The target is cytochrome c oxidase assembly factor 6 from Cryptococcaceae.

Target sequence: MFGFGSSSSSQPEIEKPAPSREERKACWNSRDIYFGCLDKNKVLQAGDEVRRDTKGNVVPGGVCSTERMGYESNCAKAWVDYFNKRRTLELRRLATIEAAENSGNKDAAEAWRSVGGASKP

Starting antibody Fv: VH: QVQLVQSGAEVKKPGASVKVSCKASGYSFDIDGANWMRQAPGQGLEWMGWIDDDENIITYADKFQGRVTFTLDTSISTAYMELSRLRSDDTAVYYCARLSLSRSIDIIIAIWGQGTLVTVSS VL: DVVMTQSPLSLPVTLGQPASISCRSSFSLPEVPLSDYLHWYLQKPGQSPQLLIYEASNRFSGVPDRFSGSGSGTDFTLKISRVEAEDVGVYYCMQDLVNLRTFGQGTKLEIK

Modelled complex:
């Protein structure tokens, strides 16, 4: 059991297929559109912009709702949850860097910058 | 079965370069993102960086910045790591891995290649 | 930058006895639960590393329930309730915060 978490080739079990490259690109593109809209409207946590009725049900017409619908229709739920969490993490990192710079704590600012790495050119 | 299959062992002289390949095979997995690690004899795991074309990310660990290059050839589901200006302390087993840990409820994908021994000796 | 510190580095254990391995991150982000980004791997002799615990406390598929992970803040613990011979190897914690991944030094578990 342990140490045998995979077959004879040490592979993990996979219960459903991964999305195709085209499906992933469509998901990423729609994600970027939605997150761009959230950035423009200064929404820090994805989902906070969602409009709800008095019973708590999601209703259309909120900021970035068209972009969110496209994103959620092109990406599987697990990907949506992952990307939303990752955006929140990045935004909190950037805010922490800014706060450290504003307080003159250059060592802290540099430490928090280092976890961001470099984007692919 | 899904697997990452790496190129064979290499012996290099100091100052040379090495390029290790990592091919995804099996189900519909692509090698769109890859982490690279190494492990010197008797030592711990050391992360070298990662590349992910889908998220437009390349990150090199500071220690390797300027000496390592990651590339992807998605048409053949293969990732590459090239390390230049080799030194004797670059002797290690090099691993590629896909470390995406959440794709759906209750399913995590964590796949490591078998490792590639690179020996750097005069 | 980020350092993951494991303790102990060498852990001889009698079969059937419990074992405990700690991992501490030198880095945190305010209001980020680091447990979401903390994972444990086991490398058995002569093998590639294998995922054991993900997101601090979730057992990967096929991992026996004698393994458990816990922790919060920057301090995390892996426990084995009853060590078996197949548990021999080197245990690593790893943090994959943002775009950086950092392994601890490793804890070598051996049977006395």
């Amino acid at each position: 059991m342990f140490g045998f978490g995979s077959s004879s080739s040490s592979q993990p079990e996979i219960e459903k297929p991964a999305p195709s490259r085209e499906e992933r690109k469509a998901c990423w593109n729609s994600r970027d559109i939605y997150f761009g809209c959230l950035d423009k409207n200064k929404v820090l946590q994805a989902g906070d912009e969602v409009r709800r009725d008095t019973k708590g049900n999601v209703v259309p017409g909120g900021v970035c709702s068209t972009e969110r619908m496209g994103y959620e229709s092109n990406c599987a739920k697990a990907w949506v949850d992952y990307f939303n969490k990752r955006r929140t993490l990045e935004l909190r990192r950037l805010a922490t860097i800014e706060a450290a710079e504003n307080s003159g704590n250059k060592d802290a600012a540099e430490a928090w910058r280092s976890v961001g790495g470099a984007s692919k050119p | 079965q899904v697997q990452l299959v790496q190129s064979g062992a290499e012996v290099k002289k100091p100052g040379a370069s090495v390029k290790v390949s990592c091919k995804a095979s099996g189900y519909s997995f692509d090698i769109d993102g890859a982490n690279w690690m190494r492990q010197a004899p008797g030592q711990g795991l050391e992360w070298m960086g990662w590349i992910d074309d889908d998220e437009n990310i390349i990150t090199y660990a500071d220690k390797f910045q300027g000496r390592v290059t990651f590339t992807l050839d998605t048409s053949i589901s293969t990732a590459y790591m090239e390390l230049s200006r080799l030194r004797s302390d670059d002797t290690a087993v090099y691993y590629c891995a896909r470390l995406s840990l959440s794709r759906s409820i209750d399913i995590i994908i964590a796949i490591w290649g078998q490792g590639t021994l690179v020996t750097v000796s005069s | 930058d980020v350092v993951m510190t494991q303790s102990p580095l060498s852990l001889p254990v009698t079969l059937g006895q419990p074992a405990s391995i700690s991992c501490r991150s030198s880095f945190s982000l305010p209001e980020v639960p680091l447990s979401d980004y903390l994972h444990w791997y086991l490398q058995k002799p002569g093998q590639s590393p294998q995922l054991l615990i993900y997101e601090a406390s979730n057992r990967f598929s096929g991992v026996p329930d004698r393994f458990s992970g816990s922790g919060s803040g920057t301090d995390f613990t892996l426990k084995i309730s009853r060590v078996e011979a197949e548990d021999v190897g080197v245990y690593y914690c790893m943090q994959d915060l943002v775009n950086l991944r950092t392994f601890g030094q490793g804890t070598k578990l051996e049977i006395k």

All structures and changes in binding described here come from computation, and none has been measured at the bench.

## Round 1: L:L100->F

The mutation L:L100->F puts an aromatic ring into CDR-L3. (H: and L: mark the antibody's heavy and light chains, each numbered sequentially, and target residues have no prefix.) The starting design cannot be placed reliably on the target, so the leucine has no known partners.

Computed binding goes down, and the starting design remains the incumbent. The variant's placement is also uncertain, which leaves no contacts to explain the drop.

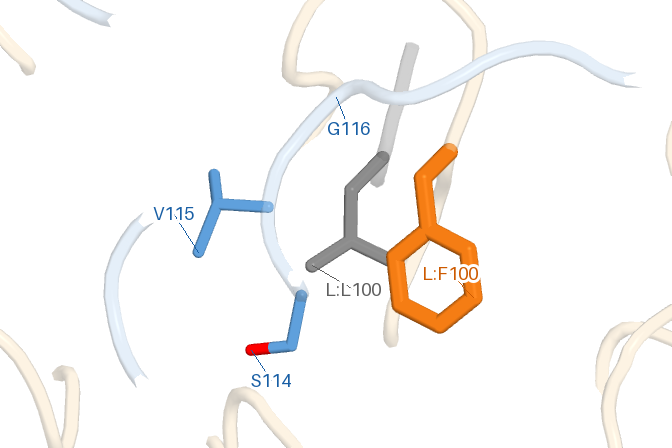
L:L100->F with target S114, V115 and G116, showing the old side chain in gray, the new one in orange and target residues in blue. Only one of the repeated predictions is pictured each time, with dashes for its possible hydrogen bonds; the text goes by what most predictions agree on, which may be fewer bonds.

## Round 2: L:L29->F

L:L29->F makes the same exchange in CDR-L1, at another leucine whose contacts cannot be assigned.

The mutation is predicted to be damaging and is dropped. The complex still has no dependable arrangement, so the cause is unclear.

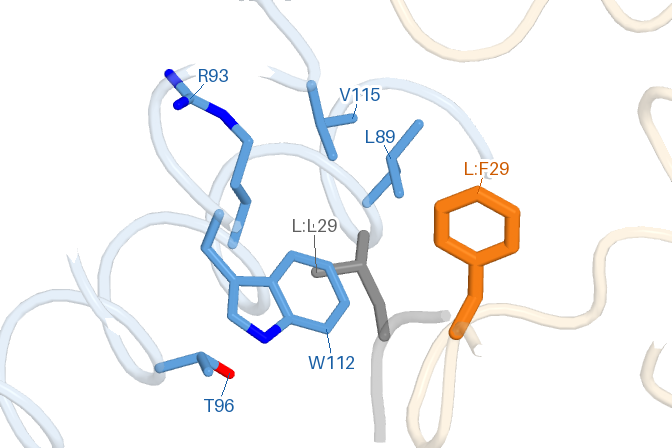
L:L29->F with target L89, R93, T96, W112 and V115.

## Round 3: L:F27->Y + L:Y37->G

In CDR-L1, L:F27->Y + L:Y37->G adds a hydroxyl to one ring and removes another aromatic side chain entirely. What either original residue touches is unknown.

Computed binding goes down, leaving the incumbent in place. Glycine gives up packing surface and may loosen the loop, but without a trustworthy structure or single mutants, neither change can be blamed.

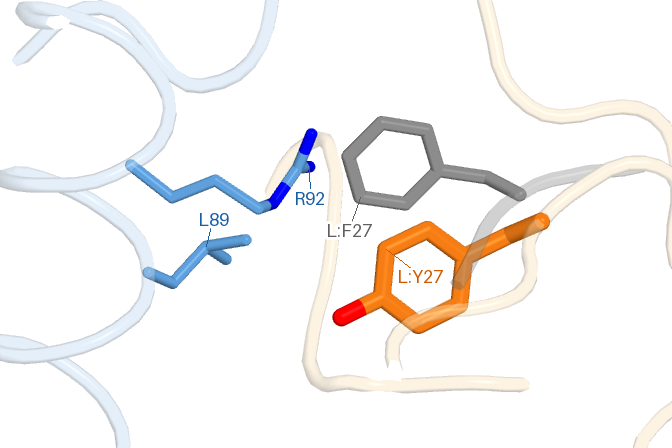
L:F27->Y near target L89 and R92, with the old binder superimposed on the new pose.

## Round 4: L:N99->Y

L:N99->Y replaces a small CDR-L3 amide, whose partners are undefined, with a large aromatic side chain.

Computed binding goes up sharply, and this variant becomes the incumbent. The antibody now has a defined position on the target, although L:Y99 only grazes R86. So slight a contact does not explain so large a gain. The tyrosine may act indirectly, by favoring a loop shape that lets the rest of the antibody settle.

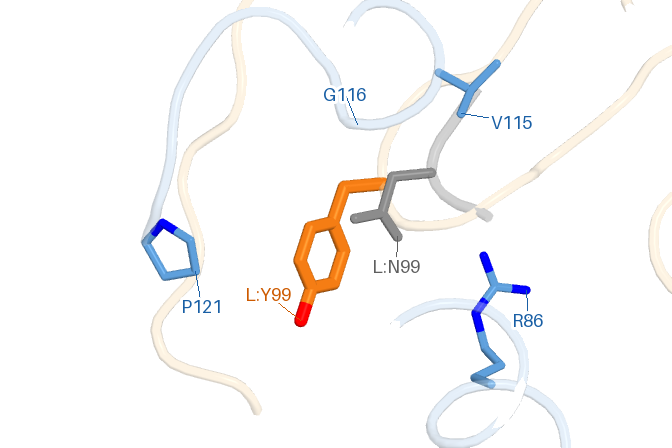
L:N99->Y with target R86, V115, G116 and P121.

## Round 5: H:D106->P

H:D106->P changes a CDR-H3 aspartate that lies against target Y82.

Proline is predicted to be advantageous, and it joins L:Y99 in the incumbent. H:P106 still rests on Y82, while its neighbors gain backbone hydrogen bonds, H:I105 to W79 and H:I107 to Y82. Proline restricts the backbone and probably holds the loop in a shape suited to these aromatic residues. Its nonpolar ring may also be easier to bury against tyrosine than a charged carboxylate.

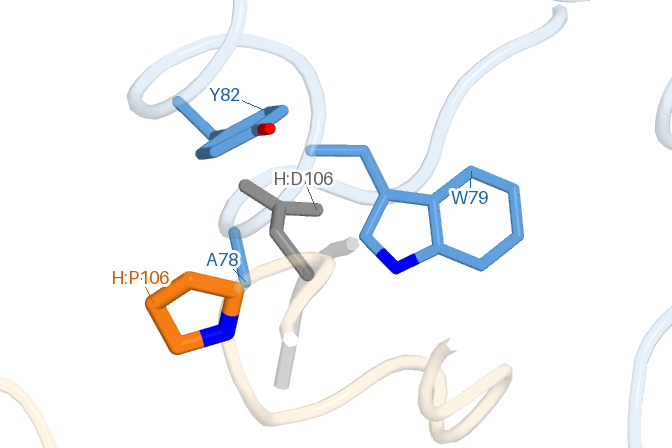
H:D106->P beside target A78, W79 and Y82.

## Round 6: L:Y37->F + L:Y99->N

L:Y37->F + L:Y99->N removes a hydroxyl in CDR-L1 and restores the starting asparagine in CDR-L3. In the incumbent, L:Y37 lies against R86 and L89, and the backbone of L:Y99 hydrogen-bonds to that of G117.

With this pair, computed binding goes up, and both mutations are carried forward. L:F37 contacts K85 as well as R86 and L89, whereas L:N99 only brushes G117. R86 changes partners, losing its salt bridge and backbone hydrogen bond with L:D96 but gaining a salt bridge with H:E55 and packing from L:V98. A hydrogen bond from L:K44 to the G3 backbone also disappears.

Phenylalanine plausibly suits the nonpolar surface formed by L89 and the stems of K85 and R86, though the two mutations are not tested apart. The tyrosine from round 4 is evidently dispensable in this background.

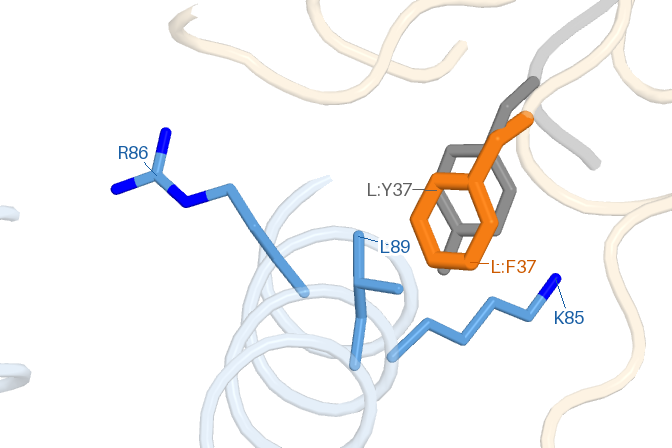
L:Y37->F with target K85, R86 and L89.

## Round 7: H:D32->N + L:L29->F

H:D32->N + L:L29->F neutralizes a CDR-H1 aspartate that forms salt bridges with R21 and R24, and enlarges a CDR-L1 leucine that sits against R92, R93 and W112.

The combination is predicted to be tolerated, with no clear gain, so the incumbent stays. H:N32 loses the salt bridges and barely reaches R24. L:F29 keeps R92 and W112 but not R93, and L:K44 regains its bond to G3. Either the lost salt bridges contribute little or the other changes offset them. L:L29->F alone lowers computed binding in round 2, but both the background and the accompanying mutation differ here.

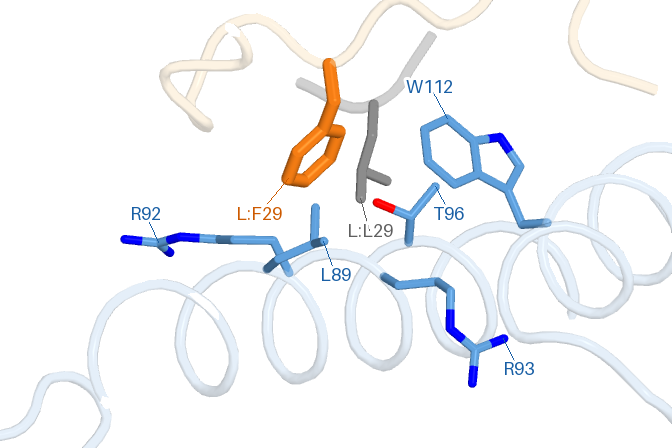
L:L29->F among target L89, R92, R93, T96 and W112.

## Round 8: H:I107->T

H:I107->T puts a smaller, polar side chain into CDR-H3, where isoleucine nestles among W28, W79, Y82 and F83.

Computed binding goes down steeply, and the incumbent keeps its isoleucine. H:T107 touches Y82 and hydrogen-bonds to it, but no longer reaches the other rings. Elsewhere, H:D30 lets go of R21 and H:E55 loses its salt bridge with R86, while the light chain picks up contacts with R86, L89 and R92.

Both side chains branch at the beta carbon, so the likely cause is lost hydrophobic bulk more than altered backbone preference. A hydrogen bond appears to be a poor substitute for filling this aromatic cluster.

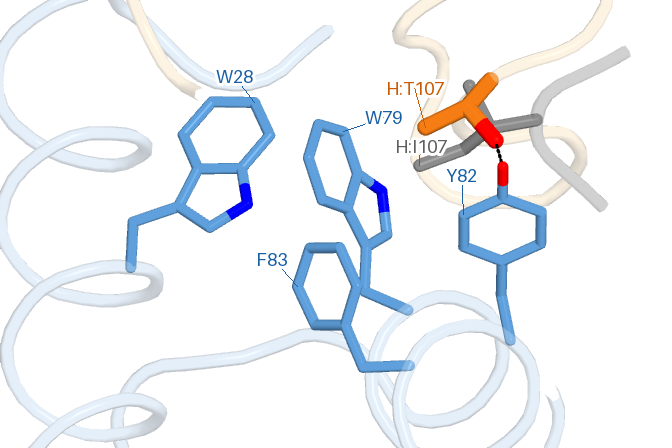
H:I107->T with target W28, W79, Y82 and F83.

## Round 9: L:L29->V

L:L29->V shortens the CDR-L1 leucine that contacts R92, R93 and W112.

Computed binding holds about level, and the incumbent is unchanged. Valine retains R92 and W112 and trades R93 for L89, while H:D30 stops packing against R21. The site seems able to accept a smaller aliphatic residue, perhaps because similar nonpolar surface remains within reach.

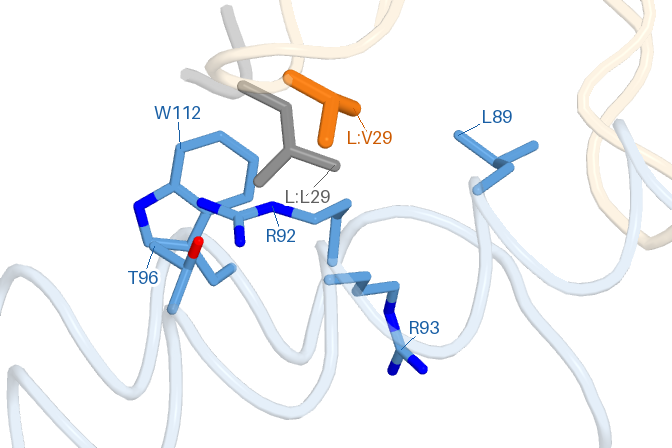
L:L29->V alongside target L89, R92, R93, T96 and W112.

## Round 10: L:D36->Q

L:D36->Q substitutes a longer, neutral amide for a CDR-L1 aspartate that lies against K85 and forms a salt bridge with it.

This change is predicted to be damaging and is not kept. Glutamine still touches K85 but cannot pair with its charge. Also lost are the H:D30 salt bridge with R21, the H:I105 backbone bond to W79 and the packing of L:F37 against R86. The missing negative charge is the simplest explanation, although these wider losses may contribute.

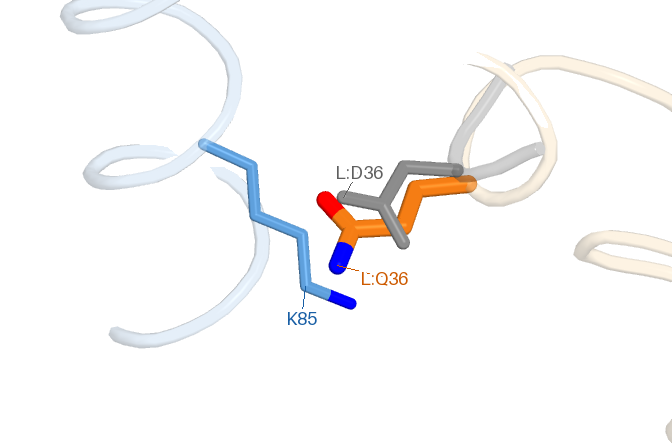
L:D36->Q next to target K85.

## Round 11: H:S102->K + H:P106->L

H:S102->K + H:P106->L introduces two larger side chains into CDR-H3. The serine hydrogen-bonds to W79 through its backbone, and the proline rests on Y82.

Together they are predicted to be severely damaging, so the incumbent stands. The antibody shifts on the target, with H:K102 now against E15 and H:L106 against A78, W79 and Y82. H:L101 loses its packing with R24, H:R103 its packing with A76, and H:D30 its salt bridge with R21.

Leucine touches more of the target than proline does, but wider contact at one position need not help the whole loop. Losing proline's restraint would fit round 5, though the lysine could equally be responsible.

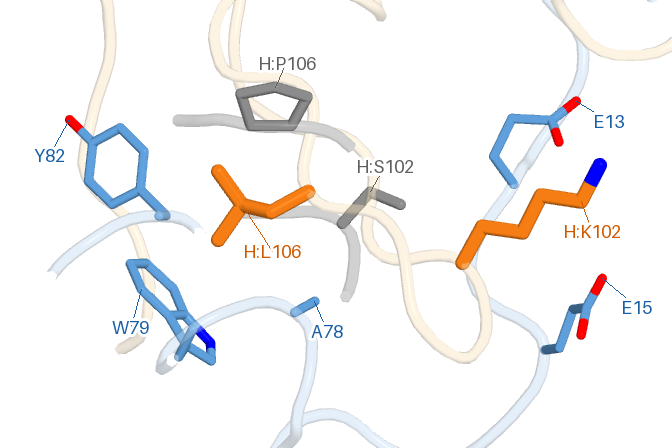
H:S102->K + H:P106->L with target E13, E15, A78, W79 and Y82.

## Round 12: H:R103->D + L:S28->I

H:R103->D + L:S28->I reverses a charge in CDR-H3 and adds hydrophobic bulk in CDR-L1. The arginine forms a salt bridge with E23, hydrogen-bonds to the P17 backbone and lies along P19 and A76. The serine only skims W112.

Computed binding goes down, and neither mutation is retained. H:D103 keeps A76 and finds a salt bridge with K16, but gives up the arginine's other partners. The binding position moves, H:L101 leaves R24, and the backbone bonds from H:S102 and H:I105 to W79 break. Since L:I28 remains marginal to the interface, the charge reversal is the likelier cause, but it is not tested alone.

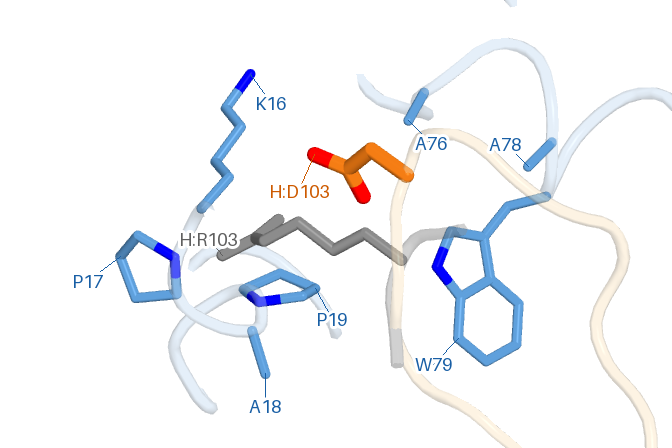
H:R103->D with target K16, P17, A18, P19, A76, A78 and W79.

## Round 13: H:D30->E + L:E31->Q

H:D30->E + L:E31->Q lengthens an acid in CDR-H1 and neutralizes one in CDR-L1. Each packs against an arginine and pairs with its charge, H:D30 with R21 and L:E31 with R92.

The pair is predicted to be tolerated but does not displace the incumbent. H:E30 makes only glancing contact with R21 and R24, while L:Q31 stays against R92 and hydrogen-bonds to it. New hydrogen bonds link the L:S28 backbone to W112 and L:K44 to G3, and L:V98 moves from R86 to L89. The original salt bridges may be modest contributors, or the new contacts may make up for them.

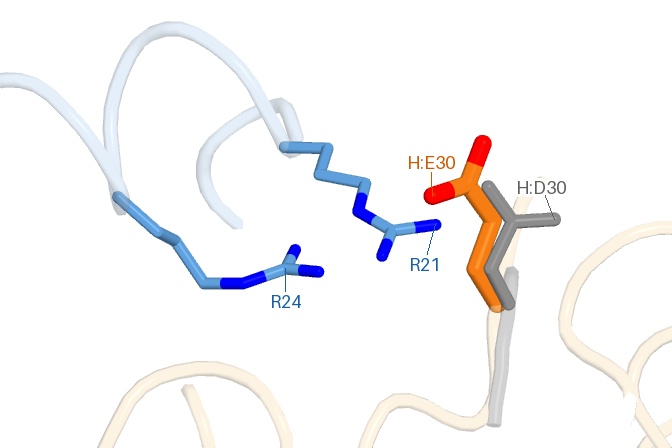
H:D30->E near target R21 and R24.

## Round 14: H:F29->Y

H:F29->Y adds a hydroxyl to a CDR-H1 phenylalanine that has no consistent contact with the target.

Computed binding is essentially unchanged, and so the incumbent remains. Tyrosine likewise finds no lasting partner, which probably explains the result. The H:D30 salt bridge with R21 disappears at no evident cost, again suggesting that it matters little.

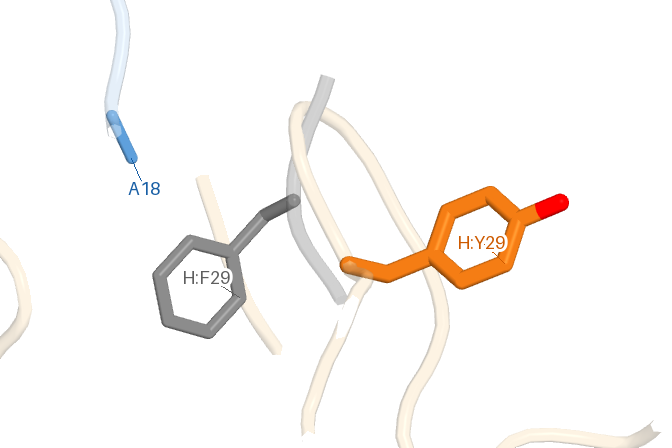
H:F29->Y with target A18.

## Round 15: L:F27->V

L:F27->V replaces a CDR-L1 ring that lies against W112 and V115 with a small branched side chain.

Valine is predicted to be tolerated, without an advantage that would change the incumbent. It keeps W112 and loses V115. R86 switches its salt bridge from H:E55 to L:D96 and parts from L:V98, H:T74 replaces H:D30 in packing against R21, and L:E86 meets F4. A smaller hydrophobic residue may be enough here, although the rearrangements could mask a local loss.

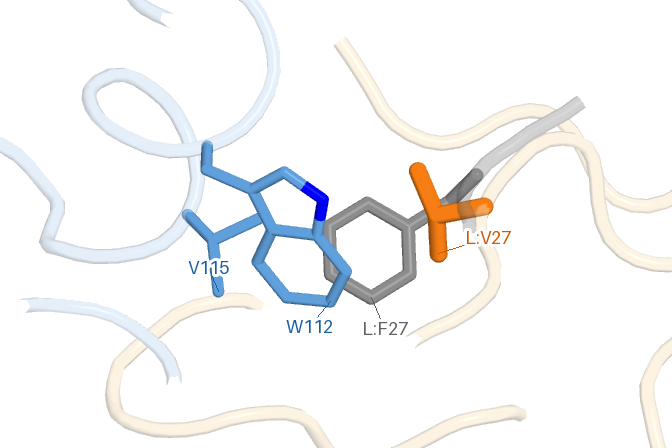
L:F27->V beside target W112 and V115.

## The resulting design

The best design overall is the incumbent from round 6. It differs from the start by H:D106->P + L:Y37->F, since L:N99 is restored. Its computed binding is far above that of the start, and its interface is predicted with confidence.

Final sequence: VH: QVQLVQSGAEVKKPGASVKVSCKASGYSFDIDGANWMRQAPGQGLEWMGWIDDDENIITYADKFQGRVTFTLDTSISTAYMELSRLRSDDTAVYYCARLSLSRSIPIIIAIWGQGTLVTVSS VL: DVVMTQSPLSLPVTLGQPASISCRSSFSLPEVPLSDFLHWYLQKPGQSPQLLIYEASNRFSGVPDRFSGSGSGTDFTLKISRVEAEDVGVYYCMQDLVNLRTFGQGTKLEIK

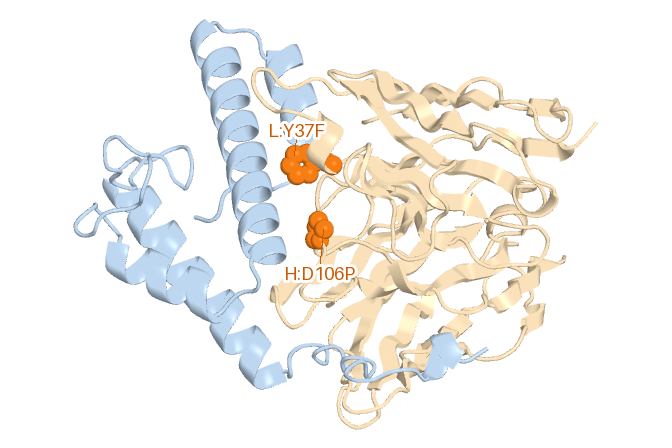
The whole final complex, with the target in pale blue, the binder in pale orange and the side chains that differ from the start as orange spheres.

## What the predictions favor

The predictions favor a hydrophobic, conformationally restrained CDR-H3 against the target's helical aromatic cluster of W28, W79, Y82 and F83. The clearest preference is for nonpolar bulk at H:I107. Beside it, H:P106 appears to support the loop's backbone hydrogen bonding to W79. A long, positive side chain at H:R103, reaching E23 and the P17 backbone, also seems preferred, although that evidence comes from a paired mutation.

On the light chain, they favor an acid at L:D36 facing K85 and, with the same caveat about pairing, a nonpolar ring at L:F37 against K85, R86 and L89. L:F27 and L:L29, near W112, are more forgiving, and each accepts valine.

Other acids complement the target's many basic residues. The salt bridges made by H:D30, H:D32 and L:E31 can be lost with little change in computed binding in the combinations tried. H:D54 pairs with R24, H:E55 with R31 and R86, and L:E55 with K85, but these positions are not probed by mutation.

The changes to avoid, on these predictions, are a small polar residue at H:I107, removal of the charge at L:D36, and combinations that add bulk or reverse charge in CDR-H3 and shift the antibody on the target. A new hydrogen bond or salt bridge is unlikely to repay a disturbed fit around the aromatic cluster.